# Editing a nanobody against a DUF2218 domain-containing protein

The target is a DUF2218 domain-containing protein from Pseudomonadota, possibly a single domain of it. The site is mostly helical, with some strand and loop, and offers aromatic, aliphatic and charged side chains.

Target sequence: MLSANLSLRADKSQAYFDSLCKHFARKVEVERVGNQASVAFLQGSCSMSVEDDLLMFVVHAGDSASLETVKTIITTHVVRFSAFDDGDMNWCAADSVVVGAQS

Starting nanobody (VHH): QVQLVESGGGLVQAGGSLRLSCAASGSISNILAMGWYRQAPGKQRELVAAIYSSGRTEYADSVKGRFTISRDNAKNTVYLQMNSLKPGDTAVYYCNLQLMGEFSATSYWGQGTQVTVSS

Co-folded model of the target and the binder:
């Protein structure tokens, strides 16, 4: 299982989170509890959360192509439904699973 | 619709080289990735190399340093230069095109081209 994360900060992060949840729920499975949500895609999944002005995403997929797909879906929708642009989309690969397994 | 035309396969002796080509045509928009997969008899299809719309490349560990993927965006064509071929590289090589939709990606596959590496 591969993962990547994205953290964004804006005064309107709560509104962006709300809009993204509503939008995804029209077409894909969304499980929302308060300011946390899970979104299921054909190629993988995304955990979304908002805390104050911090909007966070963690994506998961079984292979690199699927991970790129889910990252691209999230990036495209965030840019569409917020004031963020492509330059703000700085995904970090999560090596914690590999690093944890090595300990 | 979408058509993938593969070329460049064949029989080659170990240590030799081949260059595969795959041209994509038809209703193509929002390319996420192009790449090559291979399948030997009795085995699962595996990634060999991919090049993403960002320019990022990915290689299977078994081919790193020997194979190079590249693309010509004007022609929607992807190439695989295969050097230092080994008998273990023998497989049917499939071209793959991944197009982005709104909530998923769709894969298109070529017909496959046989690569046989003799000792």
């Amino acid at each position: 299982m591969l993962s990547a994360n994205l953290s964004l900060r804006a005064d309107k992060s709560q509104a962006y989170f709300d809009s993204l949840c509503k939008h995804f729920a029209r077409k894909v499975e969304v499980e929302r509890v308060g300011n946390q949500a899970s979104v299921a895609f054909l190629q993988g999944s995304c955990s979304m959360s908002v805390e104050d002005d911090l909007l966070m995403f963690v994506v998961h997929a079984g292979d690199s192509a699927s991970l790129e797909t889910v990252k691209t879906i999230i990036t495209t929708h965030v840019v569409r439904f917020s004031a963020f642009d492509d330059g703000d989309m700085n995904w970090c690969a999560a090596d914690s699973v590999v690093v944890g397994a090595q300990s | 619709q979408v058509q993938l035309v593969e070329s460049g396969g064949g029989l080659v002796q170990a240590g030799g080289s081949l260059r595969l080509s795959c041209a994509a045509s038809g209703s193509i928009s929002n390319i996420l990735a192009m790449g090559w997969y291979r399948q030997a008899p009795g085995k699962q299809r595996e990634l060999v190399a991919a090049i993403y719309s960002s320019g990022r490349t990915e290689y299977a560990d078994s081919v790193k340093g020997r194979f190079t993927i590249s693309r010509d965006n004007a022609k929607n064509t992807v190439y695989l230069q295969m050097n230092s071929l080994k008998p273990g590289d023998t497989a049917v090589y499939y071209c793959n095109l991944q197009l982005m939709g709104e909530f998923s990606a769709t894969s298109y596959w070529g017909q496959g081209t046989q690569v046989t590496v003799s000792s």

Every structure and binding effect here is computed, not measured. Numbering runs sequentially along each chain, without an antibody scheme. In each round, a script edits the binder's parent sequence, the best design so far, and only an improvement replaces it.

## Round 1: E102Y

Binder E102, in CDR3, forms a salt bridge with target R80. Which bin does E102Y belong in: stronger binder, weaker binder or no change?

A much weaker binder is predicted, with no reliable placement on the target. Tyrosine lacks the negative charge that pairs with arginine, which probably costs the loop an anchor.

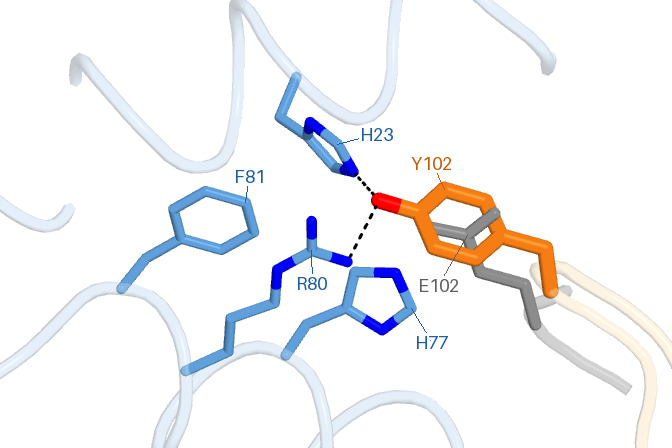
E102Y near target H23, H77, R80 and F81, with the old side chain gray, the new one orange and target residues blue. Each close-up shows one of several predicted models, with close polar atoms joined by dashes; the description keeps to bonds found in a majority of the models.

## Round 2: Y52Q

Binder Y52, in CDR2, rests against target A65 and E68. Does Y52Q tend to improve or spoil binding?

It spoils predicted binding badly, leaving the pose uncertain. Glutamine, flexible and polar, may be a poor substitute for a broad ring lying on a helix.

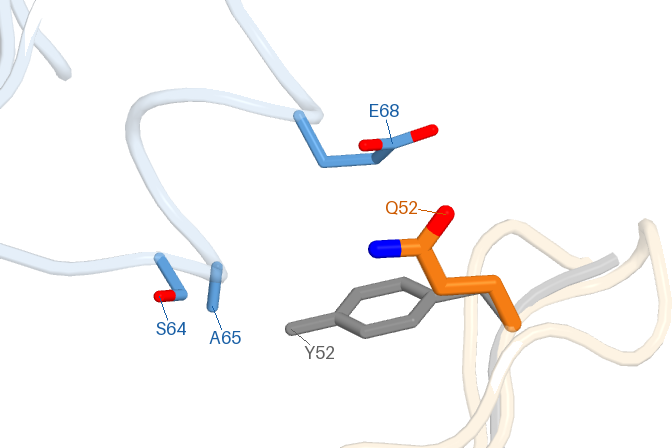
Y52Q laid onto the parent's pose, with target S64, A65 and E68.

## Round 3: L32V+E102Y+S104I

Binder L32, in CDR1, touches target T69, E102 pairs with target R80, and S104, in CDR3, grazes target L42, Q43, T69 and I73. Say we make L32V+E102Y+S104I: gain, loss or no real change?

A large predicted loss, without a trustworthy pose. E102Y is damaging alone, so little can be learned about its companions.

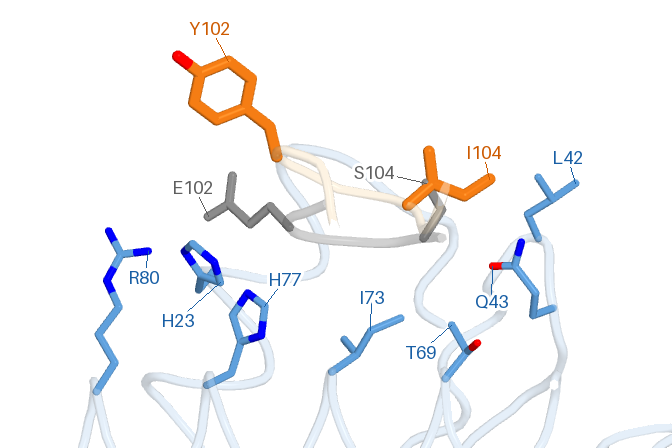
E102Y and S104I laid onto the parent's pose, with target H23, L42, Q43, T69, I73, H77 and R80.

## Round 4: R56G+S104G

Binder R56, in CDR2, makes a salt bridge with target E68, while binder S104 touches the target only lightly. Does R56G+S104G bring stronger binding than the parent sequence has?

No, modelled binding weakens sharply, and no convincing complex emerges. The lost charge pair and the floppiness of glycine could both contribute.

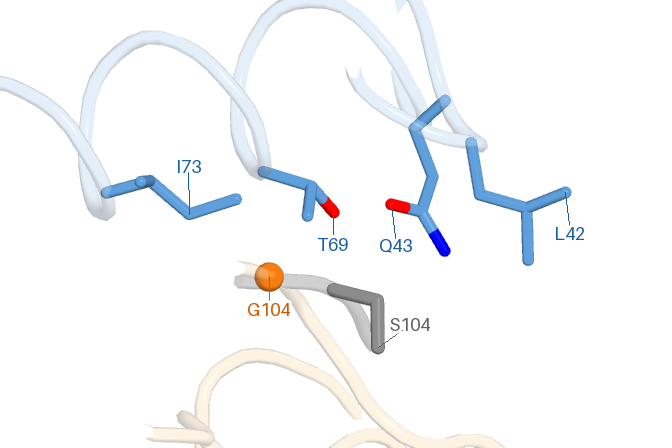
S104G with target L42, Q43, T69 and I73.

## Round 5: A105G

Binder A105, in CDR3, sits against target T69 and makes a backbone hydrogen bond to target Q43. Does A105G weaken or strengthen the grip?

It greatly weakens the predicted grip, and the binder's position becomes unclear. Removing the methyl group probably sacrifices packing and loosens the backbone that meets target Q43.

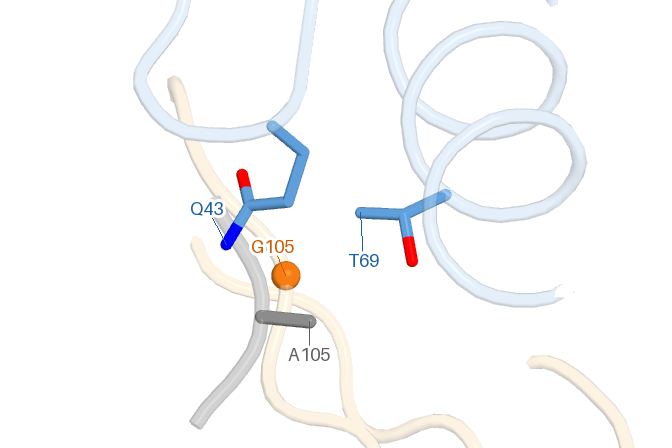
A105G with target Q43 and T69.

## Round 6: S104P

Binder S104 brushes target L42, Q43, T69 and I73. How, does S104P change binding?

It severely erodes computed binding, with no dependable pose. Proline restricts the backbone and may distort CDR3 between binder F103 and A105, which both contact the target.

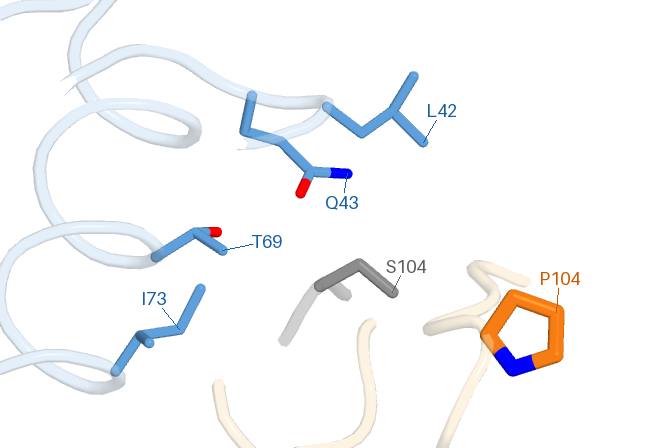
S104P laid onto the parent's pose, with target L42, Q43, T69 and I73.

## Round 7: E58W+A105P

Binder E58, in CDR2, hydrogen-bonds to target S64, and binder A105 meets target Q43 and T69. Is E58W+A105P a stronger binder, a weaker one or unchanged?

Far weaker, by prediction, and not reliably placed. Tryptophan replaces a hydrogen-bond acceptor with bulk, and proline has no backbone NH, so either edit could be responsible.

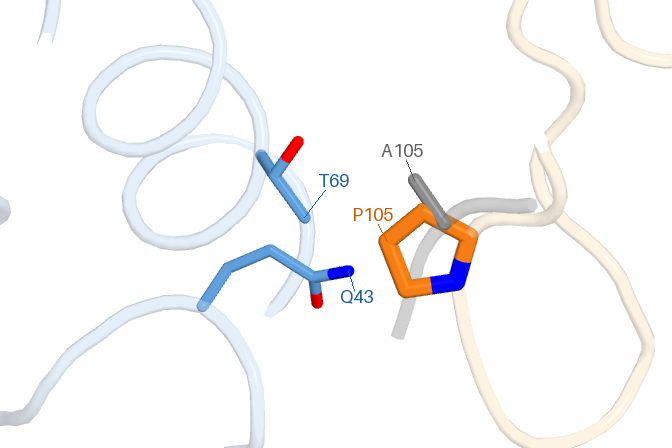
A105P laid onto the parent's pose, with target Q43 and T69.

## Round 8: S54D

Binder S54, in CDR2, has no lasting contact with the target. Would you expect S54D to improve or spoil binding?

It improves predicted binding and enters the parent sequence. The aspartate makes no stable target contact either, so the contacts leave this gain unexplained.

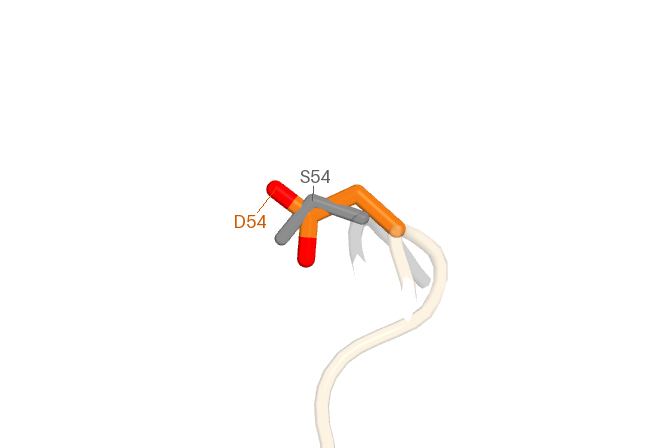
S54D, with no target residue close enough to draw.

## Round 9: L32Y

Binder L32 now lies against target E68 and T69. Suppose we introduce L32Y: gain, loss or no real change?

A heavy computed loss, with the pose in doubt. A rigid ring may fit this helix face less well than leucine does.

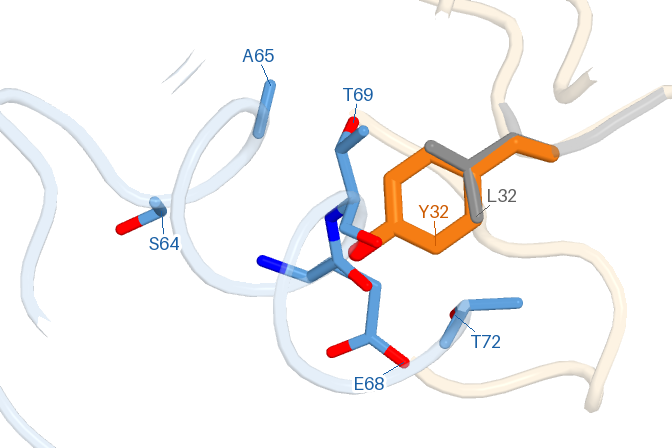
L32Y laid onto the parent's pose, with target S64, A65, E68, T69 and T72.

## Round 10: Y52I

Binder Y52 leans on target E68. Does Y52I yield stronger binding than the parent's?

No, predicted binding weakens. The isoleucine touches target A65 and E68, and binder M100 gains contact with target I73. Since glutamine fares worse still against its own parent, hydrophobic packing seems useful here, with the aromatic ring preferred.

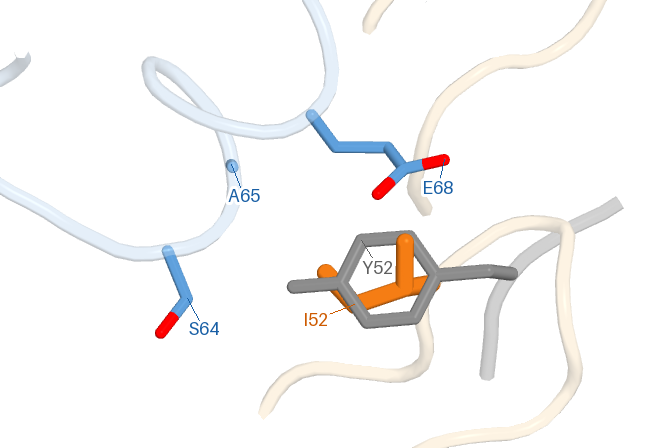
Y52I with target S64, A65 and E68.

## Round 11: R56S+S104T

Binder R56 pairs with target E68, and binder S104 rests on target L42. Does R56S+S104T loosen or tighten the grip?

The modelled grip loosens drastically, leaving no credible pose. Serine cannot replace the salt bridge, but as in round 4, an edit at binder 104 clouds the cause.

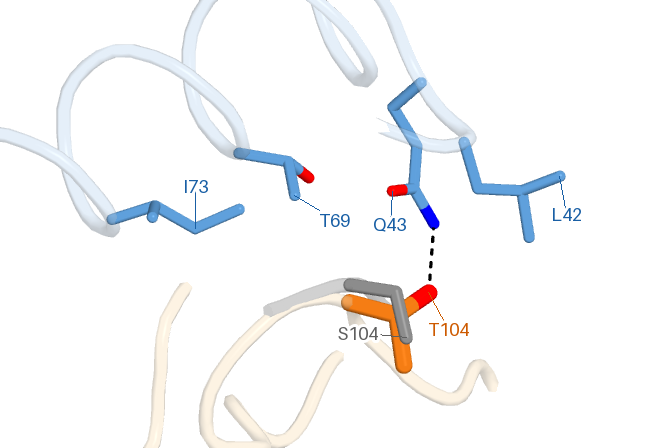
S104T with target L42, Q43, T69 and I73.

## Round 12: L99R+A105S

In CDR3, binder L99 lacks a steady target contact, while A105 touches target T69 and bonds through its backbone to target Q43. What does L99R+A105S do to binding?

It boosts predicted binding, and both edits join the parent sequence. Binder S105 keeps alanine's contacts and adds hydrogen bonds to target Q43 and T69, while binder R99 finds no regular partner. A small hydroxyl plausibly suits these polar neighbours, though neither edit is tested alone.

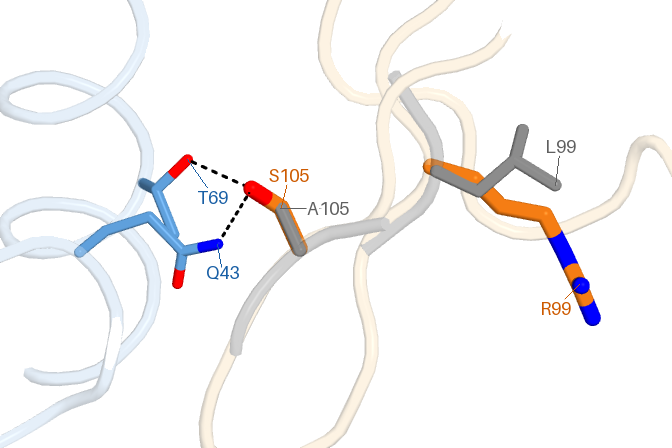
A105S and L99R with target Q43 and T69.

## Round 13: S29F+D54T+S104G

Binder S29, in CDR1, and D54 have no persistent target contacts, and S104 skims target L42, Q43, T69 and I73. Where does S29F+D54T+S104G sort: stronger, weaker or no change?

Weaker, in the model. Binder F29 and T54 engage nothing steadily, G104 no longer grazes target L42, and S105 loses its side-chain hydrogen bond to target Q43. A looser CDR3 or removal of the favorable aspartate could explain the drop.

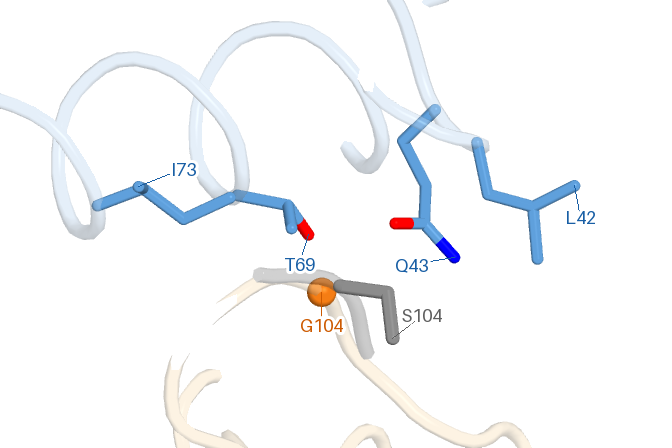
S104G with target L42, Q43, T69 and I73.

## Round 14: S29F+A33L+S107A

Binder S29 and A33, in CDR1, and S107, in CDR3, all lack steady target contacts. Is S29F+A33L+S107A likely to improve or spoil binding?

It improves computed binding, and all three edits pass into the parent sequence. Only binder L33 gains a contact, reaching target A65. Covering that small nonpolar side chain is a plausible benefit, but the credit belongs to the set.

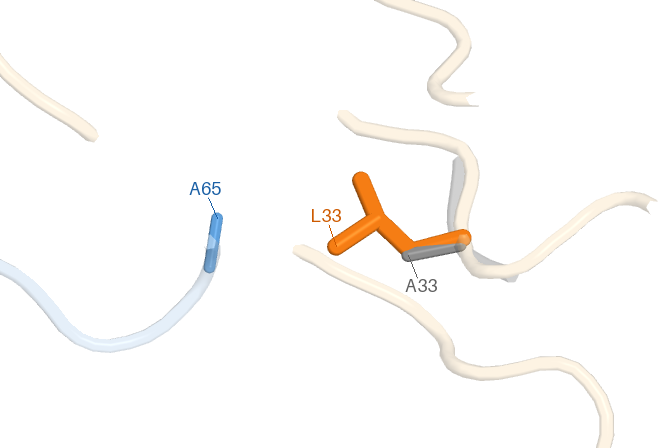
A33L with target A65.

## Round 15: L33A+M100L+S105A

Binder L33 touches target A65, M100 in CDR3 lies across target T69 and T72, and S105 hydrogen-bonds to target Q43 and T69. Say we build L33A+M100L+S105A: gain, loss or no real change?

A large predicted loss. Binder A33 loses target A65, L100 keeps only target T72, and A105 retains its packing and backbone bond but lacks the hydroxyl's bonds. Binder L32 also slips off target E68. These losses probably add up.

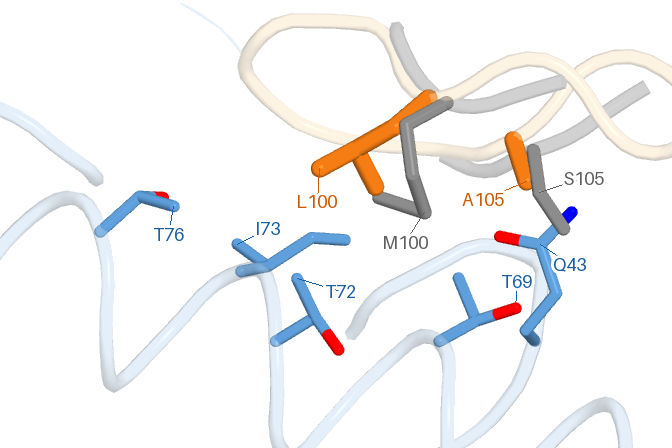
S105A and M100L with target Q43, T69, T72, I73 and T76.

## Round 16: F103Y

Binder F103, in CDR3, nestles among target H23, F24, K27, V28 and H77. Does F103Y bring about stronger binding?

No, predicted binding roughly matches that of the parent sequence, which stays. Tyrosine preserves the packing and adds a hydrogen bond to target H23. That bond may only repay the cost of taking the hydroxyl out of water.

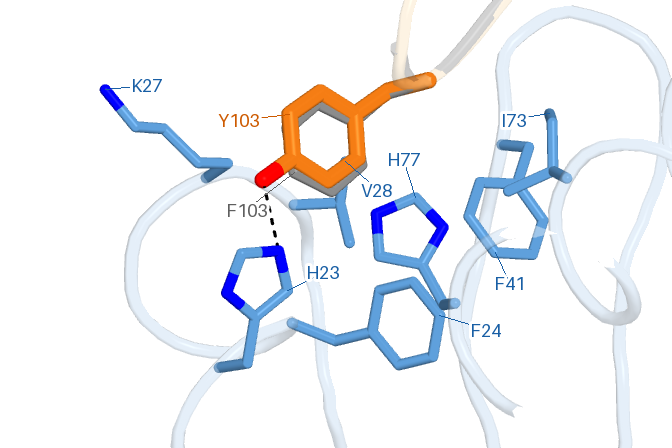
F103Y with target H23, F24, K27, V28, F41, I73 and H77.

## Round 17: L32F+M100L+S105N

Binder L32 contacts target E68 and T69, M100 covers target T69 and T72, and S105 bonds to target Q43 and T69. Does L32F+M100L+S105N weaken or strengthen the grip?

It markedly weakens the expected grip. Binder F32 additionally reaches target T72, but L100 loses target T69, and N105 gives up the side-chain bond to target Q43. Crowding around target T69 is possible, though no single edit can be blamed.

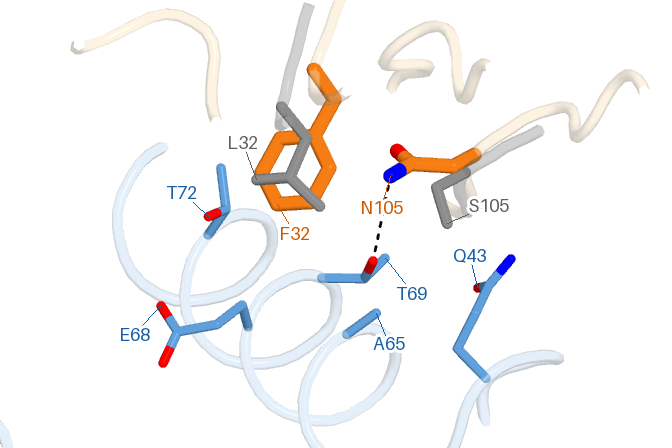
L32F and S105N with target Q43, A65, E68, T69 and T72.

## Round 18: S105R

Binder S105 rests on target T69 and hydrogen-bonds to it, and bonds to target Q43 through both backbone and side chain. Briefly, how does S105R change binding?

It strongly erodes predicted binding. The arginine lies against target Q43, A65 and T69 and hydrogen-bonds to target S66, T69 and the backbone of A65, while binder M100 reaches target I73. However, the hydrogen bonds to target Q43 vanish, suggesting that these matter more than the new contacts.

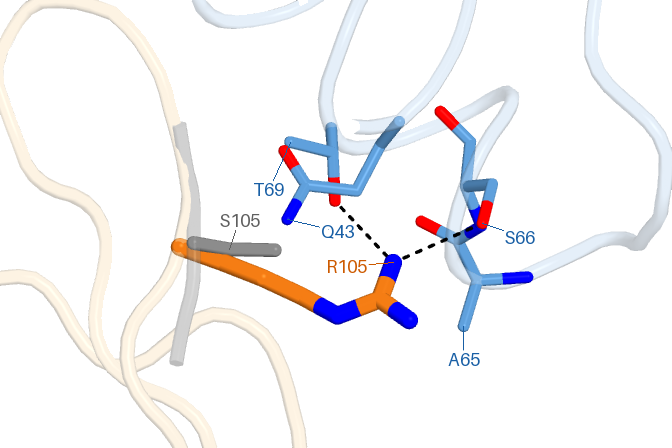
S105R with target Q43, A65, S66 and T69.

## The resulting design

The best design comes from round 14 and carries S29F+A33L+S54D+L99R+A105S+S107A. Its predicted binding is far better than the starting nanobody's, and its interface is modelled with confidence.

Final sequence: QVQLVESGGGLVQAGGSLRLSCAASGSIFNILLMGWYRQAPGKQRELVAAIYSDGRTEYADSVKGRFTISRDNAKNTVYLQMNSLKPGDTAVYYCNLQRMGEFSSTAYWGQGTQVTVSS

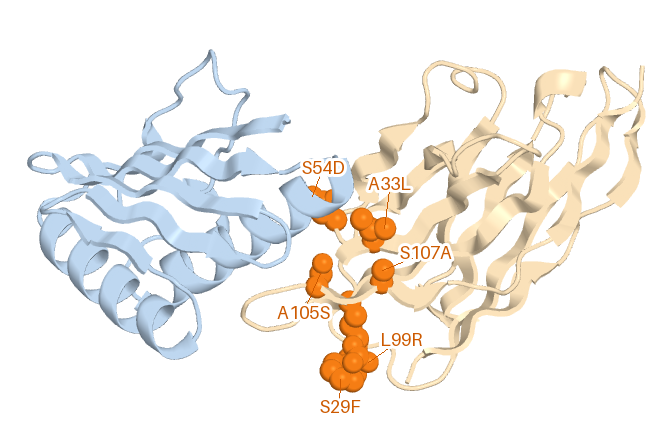
The final complex, with the target pale blue, the binder pale orange and side chains that differ from the start as orange spheres.

## What this target wants from a binder

In CDR3, the predictions favor glutamate at binder 102 facing target R80, and phenylalanine or tyrosine at 103 against the patch around target F24. Binder 105 does best with a small side chain, apparently serine, bonding to target Q43 and T69.

Along the helix bearing target S64 to T72, they favor leucine at binder 32 and tyrosine at 52. Leucine at binder 33, arginine at 56, glutamate at 58, methionine at 100 and serine at 104 also look worth keeping, although much of that evidence comes from combined edits. Binder R56 pairs with target E68 despite the like charge of target K71 nearby. Aspartate at binder 54 helps without a clear contact.

The predictions argue against breaking the salt bridges, putting rings at binder 32, placing glycine or proline at 104 or 105, and putting a long side chain at 105. Added contacts alone do not ensure better predicted binding.